# Nanobody variants against a DUF2272 domain protein

The target is a DUF2272 domain-containing protein from Alphaproteobacteria.

Target sequence: MPHTERARLARPSRSRQGSASFAGSCPHLSLTPRRMPCSCAQMNEIAARLVAVATREWESFRRTTRRIDDSWHLGANLDEPPFTQRIGDYWDAVGRPTWDGLTPEPWSAAFISWCFTEAGAGDAFWGDETHSVYVDRIRRHDGMSERLTLHDPALIAPRVGDLIWNSRGENDPPASYANALAQLDAGRFFDSHVDVVVAVEGGVCSSIGGNVWFQKVGGSVTRSDWRLDGEGRLADDRKVWIGVIRNEL

Starting nanobody, numbered sequentially along the chain: QVQLVESGGGLVQAGGSLRLSCAASGSFDLILLMGWYRQAPGKERELVAAIRSDGTIEYADSVKGRFTISRDNAKNTVYLQMNSLKPEDTAVYYCNFIIPYGYDDYGRLKRYWGKGTPVTVSS

In silico complex, binder last:
């Protein structure tokens, strides 16, 4: 896994010397857009925790998985009581403390926002119940760390710890990165989806997101495998990719 | 195409009882919520009772202890047993289901309403 461990040289340990050849880790969660960046090791620490948090939730939801050939393994469903309540924790992170997995609203943005909170992002990430709202904050650096940056998926390969952003829905969904930005510039927020990239290996990007449904069975925290092209960029045509969010936290 | 079919309304004397039923057409893997709302003339529609797929129940304060909601998942049907009826319960009663809608892989949920069944409680 090329991004799963950071090799280290003989560097002074912090309590976090890290085992391997840590080139470093990068900004801590208390960094805000106006703060100085930290070392590379500290800059990667929140991204690594984000991956760990998303992975732990996926495992707890019994590993619903959408494979590269679009076959599925089904784990927990949003209507099973311990998971219904867990989804309530995601909603609480975006200011909906009485909502849960049976609230008839999509919870994928709440899940991502909760994951950043649990990863310790603090003021570096201003979450929202709507993906395009917080992605607009990222691109404008409005209450968001400058260590989160939005990029055209045709121009950048996703890395472990990044976010990948795709279009969805029927209400004028963005057809491209440029169209998504044009809609945001016009003040229009839209349905979309964001996952955390947890692995990149062998021409495949694996990502974890919330509220990913197999048909009408119900939603889960789901790991999905996506095909990459020869330069490592998102190339899977099951989705319309409209952004990659580089995560240097 | 979900259609909700209500039955059981009518005229009843104060202190009496009625049992409302509402069934959804079709086959469903999941119905997140089944419930009843009511609307009296000149008033806003208000929740009466709701039962979620995990069995959690909510009642309006005005009906607690007098009304009982239940659901039969095999029949996609919700019931409202209304006891100790009062003239203030006079309203059109609407059933309401929240059901997955569409087939995209991020889930869409839609609220469906019945046409309403009138209940009149005479004093």

Every structure here, and every gain, loss or lack of change in binding, is computed rather than measured.

## 1. R52→H + L109→A

In the starting nanobody, R52 of CDR2 forms a salt bridge with target D100 and lies against target L102, while L109 of CDR3 rests on target P104 and W213. Predicted binding is sharply reduced, so the starting design remains the parent.

No reliable complex emerges. Histidine is shorter than arginine and mostly uncharged, and alanine offers little nonpolar surface, so either mutation could remove needed support.

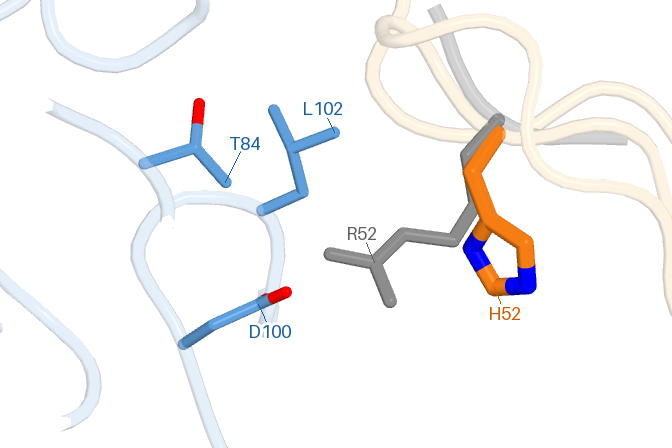
R52→H overlaid on the parent's pose near target T84, D100 and L102, with the old side chain gray, the new one orange and target residues blue. Dashes in these pictures mark polar contacts in a single prediction; a bond that most other predictions lack is treated as absent in the text.

## 2. T56→A + R108→D

T56 in CDR2 has no persistent contact, and R108 in CDR3 holds its positive charge close to target R168. The pair is predicted to be beneficial, and this variant becomes the parent.

D108 forms a salt bridge with target R168, while A56 makes no lasting contact. Binder L32 gains target P104, although L109 loses target W213 and D54 approaches the like-charged target D100. Turning repulsion into attraction is the likeliest explanation, but the charge reversal is not tested alone.

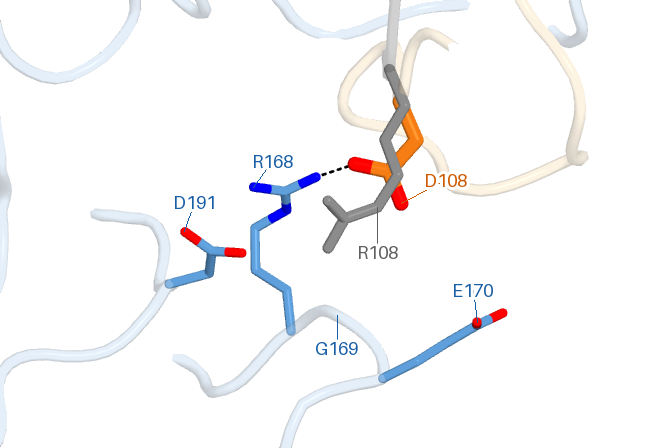
R108→D beside target R168, G169, E170 and D191.

## 3. P100→V + D108→P

Binder P100 in CDR3 sits against target W213 and K216, and D108 pairs with target R168. The variant ranks lower, and the parent is kept.

The nanobody adopts a different pose, with V100 making no consistent contact and P108 lying on target W213. Losing the salt bridge may matter, as may relocating a proline, whose ring restricts the shape of the loop.

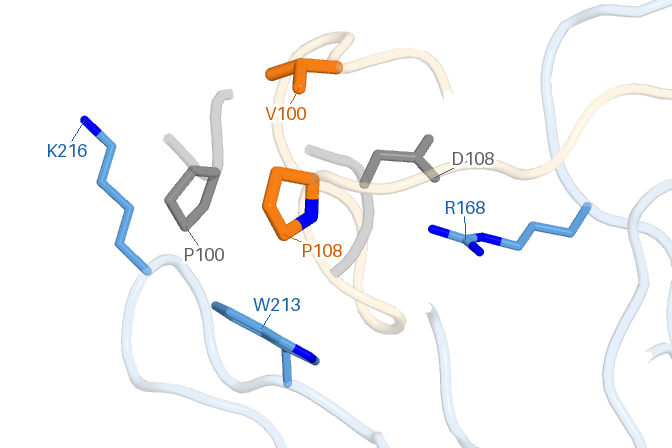
D108→P and P100→V with target R168, W213 and K216.

## 4. Y103→H + L109→K

Both positions lie in CDR3, where Y103 has no stable partner and L109 contacts target P104. The mutations are predicted to impair binding severely and are dropped.

H103 makes a hydrogen bond involving the backbone with target K216, and K109 still reaches target P104. However, the pose shifts, separating binder L30, L32 and P100 from target W213, P104 and K216, respectively. A charged lysine may fit poorly in this nonpolar area, though the histidine could also drive the shift.

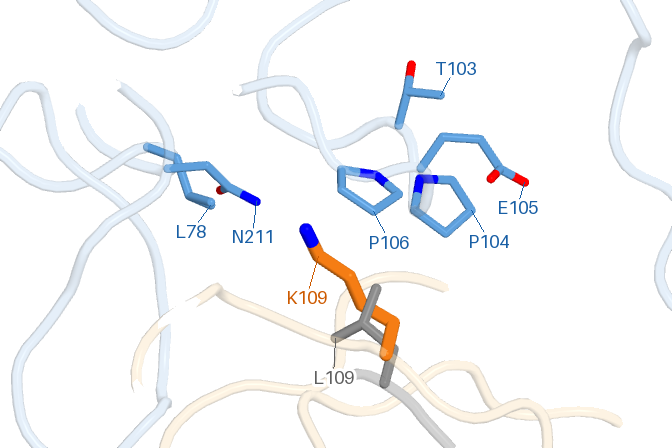
L109→K among target L78, P104, E105 and N211.

## 5. P100→I + D104→N

Binder P100 contacts target W213 and K216, and its CDR3 neighbour D104 forms a salt bridge with target R168. This combination ranks far below the parent, which stays.

The complex cannot be modelled with confidence. Asparagine removes the charge, while isoleucine keeps the nonpolar character but releases the backbone. As with valine, hydrophobicity may be no substitute for proline's shape.

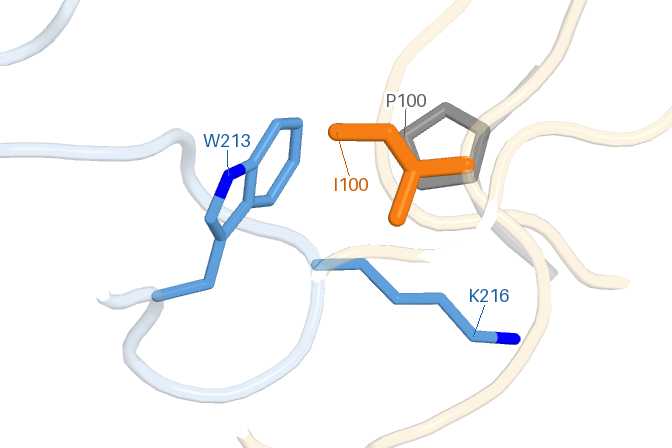
P100→I overlaid on the parent's pose beside target W213 and K216.

## 6. D29→L + R52→Y

D29 in CDR1 lies against target V217, and R52 engages target D100 and L102. Predicted binding is greatly reduced, and neither mutation is kept.

The nanobody docks differently, with Y52 on target A175 and N179 and L29 lacking a regular partner. Leucine might seem a natural match for valine, but that contact does not form. Tyrosine cannot make a salt bridge, which may release CDR2 from its site.

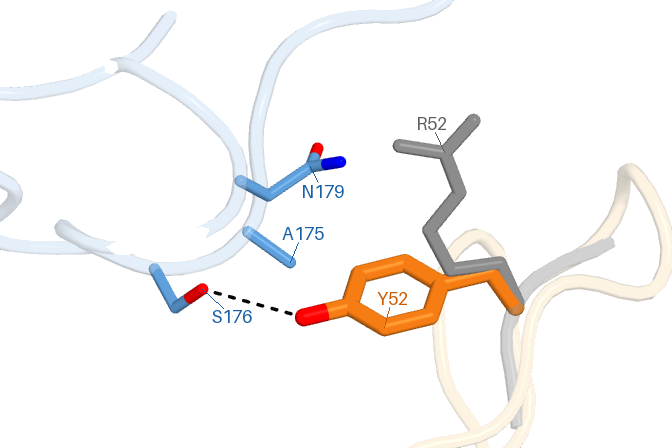
R52→Y near target A175, S176 and N179, with the parent overlaid on the variant's pose.

## 7. Y103→N + D105→N

Y103 has no steady contact. D105, also in CDR3, forms salt bridges with target R66 and K239 and a backbone-to-backbone hydrogen bond with target W213. Predicted binding is essentially unchanged, and the parent is retained.

In a different pose, N105 rests on target W213 and N103 grazes target Q215. The contacts do not explain why losing the salt bridges costs so little. Because the pose changes, the result does not establish that D105 is dispensable in the parent's arrangement.

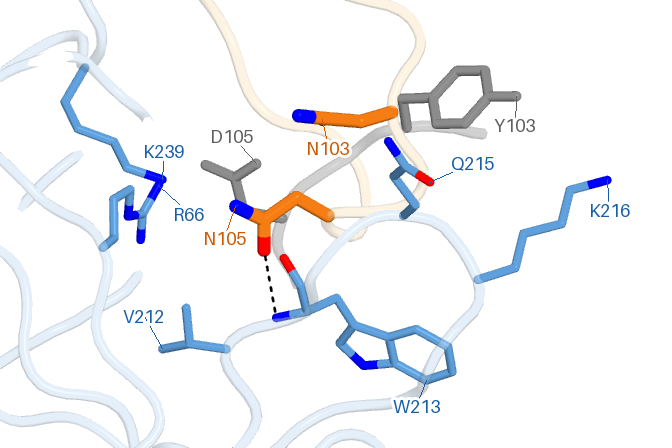
D105→N and Y103→N with target R66, W213, Q215, K216 and K239.

## 8. L32→D + P100→Y

L32 in CDR1 touches target P104, and binder P100 lies on target W213 and K216. Together the mutations are predicted to be strongly deleterious, so the parent stands.

No dependable pose is found. Aspartate puts a charge at a nonpolar contact, and tyrosine replaces a compact, rigid residue with a bulky one. Either could disrupt the fit.

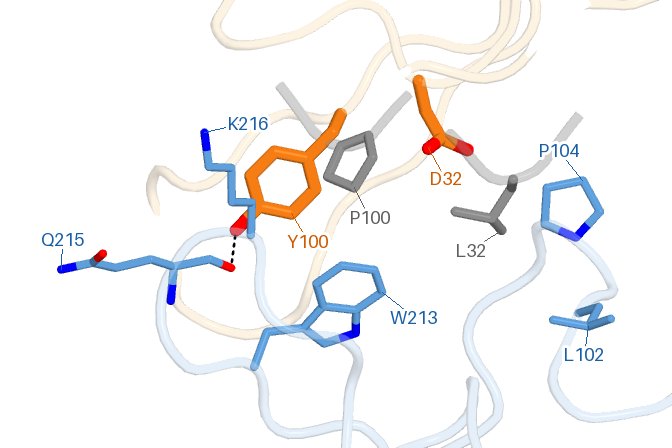
P100→Y and L32→D near target L102, P104, W213 and K216.

## 9. R52→Y + L109→Q

R52 contacts target D100 and L102, while L109 contacts target P104. The variant ranks much lower and is set aside.

Its placement on the target is uncertain. Tyrosine again removes the charge that complements target D100, and glutamine makes a hydrophobic contact polar. Both changes echo earlier losses, but their effects cannot be separated.

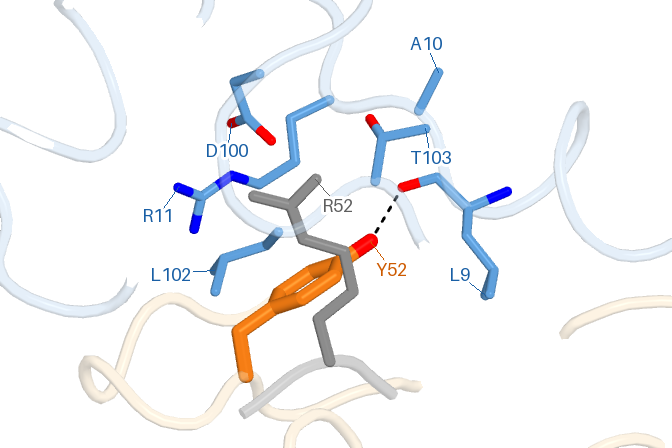
R52→Y with target R11, D100, L102 and T103.

## 10. S53→P + I57→F

In CDR2, S53 only brushes target L102, and I57 has no lasting contact. Predicted binding is improved, and both mutations pass into the new parent.

P53 packs against target L102, and F57 reaches target R6 near the N-terminus. Binder D54 no longer sits close to target D100, while binder D104 loses its salt bridge with target R168. Added packing, a stiffer CDR2 and less repulsion could each contribute. The gain also suggests that the D104 salt bridge is not essential.

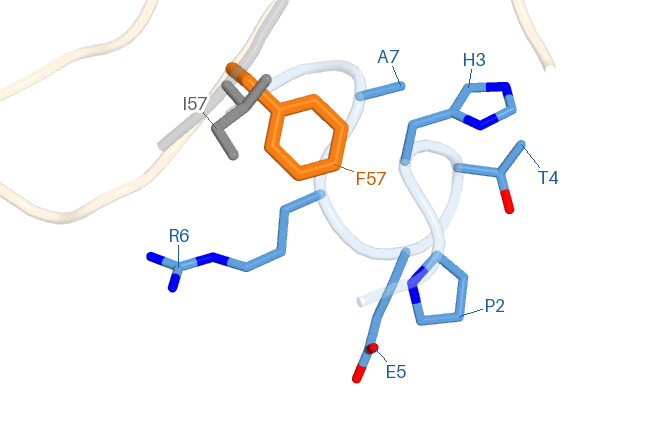
I57→F beside target residues P2 through A7, including R6.

## 11. L30→R + Y59→S

L30 in CDR1 rests against target D79 and W213, while Y59 at the end of CDR2 has no consistent partner. The pair is predicted to impair binding heavily and is not carried forward.

Neither new residue holds a contact, so arginine gains no salt bridge with target D79. As the pose shifts, binder L32 loses target P104, R52 loses its salt bridge with target D100, and P53 leaves target L102. Leucine's nonpolar fit may help seat the neighbouring loops, though an indirect effect of S59 is possible.

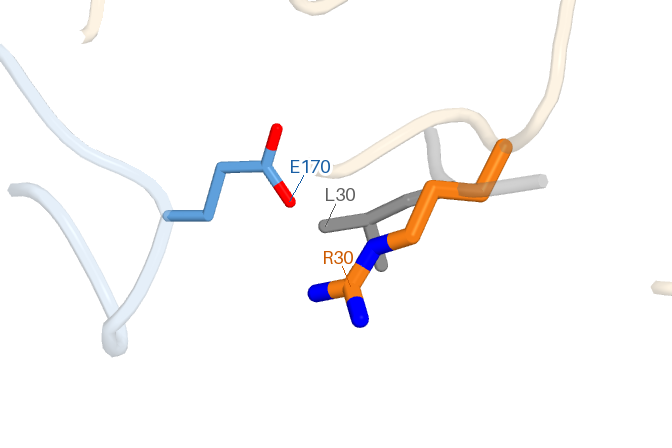
L30→R near target E170, with the parent overlaid on the variant's pose.

## 12. G55→D + R111→H

G55 in CDR2 makes only glancing contact with target R6, and R111 in CDR3 has no stable contact. This variant ranks higher and takes over as the parent.

Neither D55 nor H111 engages the target consistently, so the contacts do not explain the gain. An effect on loop shape or overall charge is possible.

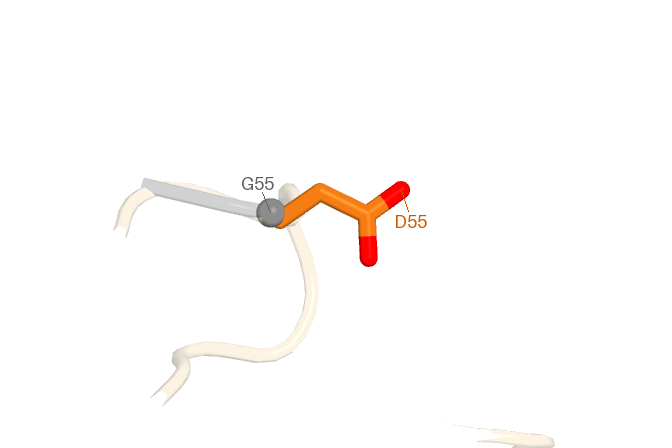
G55→D, with no target residue near enough to be drawn.

## 13. L32→F + D54→G

L32 contacts target P104, and D54 in CDR2 lies against target L102. Predicted binding is markedly reduced, leaving the parent in place.

F32 only skims target W213, and G54 has no persistent contact. The pose shifts, taking binder D29 off target V217 and L30 off target D79. Phenylalanine may be too large for leucine's place, while glycine removes a contacting side chain and may loosen CDR2.

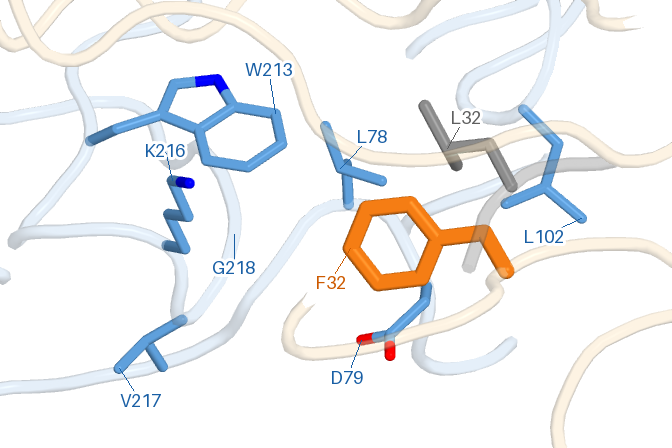
L32→F among target L78, D79, L102, W213 and V217.

## 14. L30→H + Y106→Q

L30 touches target D79 and W213. Y106 in CDR3 hydrogen-bonds to target N166 and K239 and packs against target R168, H193 and K239. The variant is predicted to be highly deleterious and is discarded.

Q106 keeps the bond to target N166 and the packing on H193 and K239, but loses the K239 bond and the R168 contact. In the shifted pose, H30 lies on target V217, which binder D29 leaves. Binder L32, L33 and Y101 pick up target W213, P104 and E170, respectively, without making up the loss. Glutamine probably replaces only part of tyrosine's role, and histidine, like arginine, may be too polar for position 30.

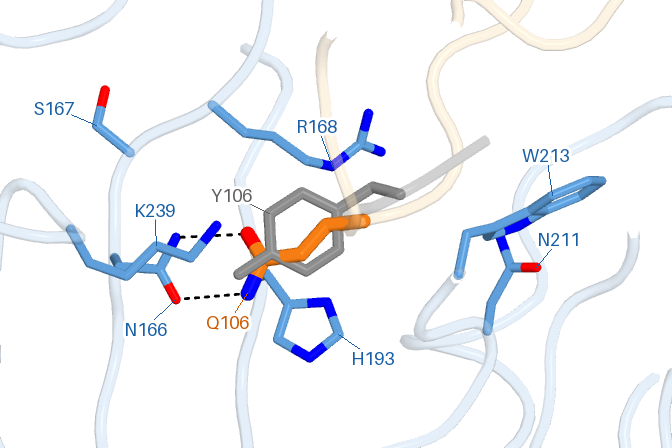
Y106→Q with target N166, R168, H193 and K239.

## 15. E58→K + I98→V

E58 in CDR2 has no regular partner, and I98 in CDR3 sits against target P104. The variant ranks far lower, so the parent is kept.

K58 packs against target D100, forms a salt bridge with it and hydrogen-bonds to the backbone of target T98. V98 retains target P104, which binder H111 also reaches. But the pose shifts: binder R52 pairs with target D79, L30 loses target D79 and W213, and D29 loses target V217. The new charge pair may pull CDR1 out of place, or the smaller valine may alter the seating.

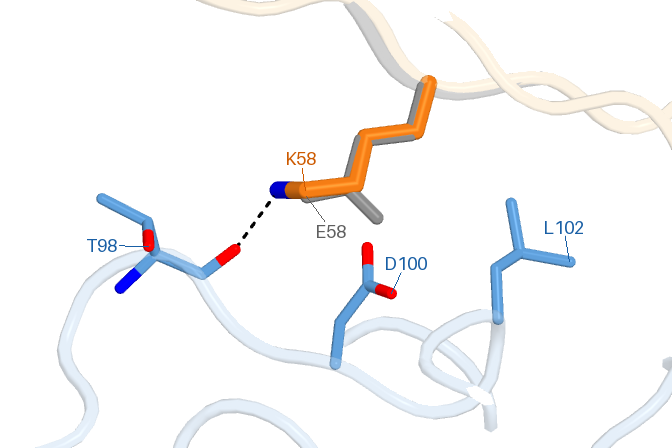
E58→K near target T98, D100 and L102, with the parent overlaid on the variant's pose.

## The final design and what the target favors

The best design is variant 12, carrying S53→P + G55→D + T56→A + I57→F + R108→D + R111→H. It ranks far above the starting nanobody, and its interface is predicted with confidence.

Final sequence: QVQLVESGGGLVQAGGSLRLSCAASGSFDLILLMGWYRQAPGKERELVAAIRPDDAFEYADSVKGRFTISRDNAKNTVYLQMNSLKPEDTAVYYCNFIIPYGYDDYGDLKHYWGKGTPVTVSS

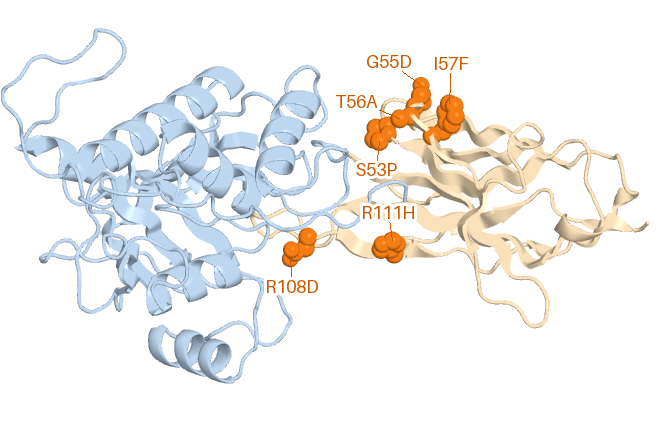
The final complex, with the target pale blue, the nanobody pale orange and side chains that differ from the start as orange spheres.

Because mutations come in pairs, preferences at single positions are inferences. The predictions favor medium-sized aliphatic side chains at binder L30, against target D79 and W213, and at L32, I98 and L109, around target P104. Proline suits binder position 100, against target W213 and K216, and position 53, which joins R52 and D54 on target L102. Binder D29 and Y103 add packing on target V217 and K216, respectively.

Around this packing, the predictions favor complementary charges: binder R52 opposite target D100, and an acid at binder position 108 opposite target R168. Binder Y106 supplies both a ring and a hydroxyl for the site formed by target N166, R168, H193 and K239. Binder D105 pairs with target R66 and K239 and bonds to the backbone of target W213, though the need for its charge is unresolved. The contact between binder F57 and target R6 does not persist in the final model.

The predictions argue against replacing binder R52 or P100, putting polar or charged residues at positions 30, 32 or 109, enlarging L32 or trimming L109. They also disfavor gaining a local contact at the cost of moving CDR1 off its place on the target.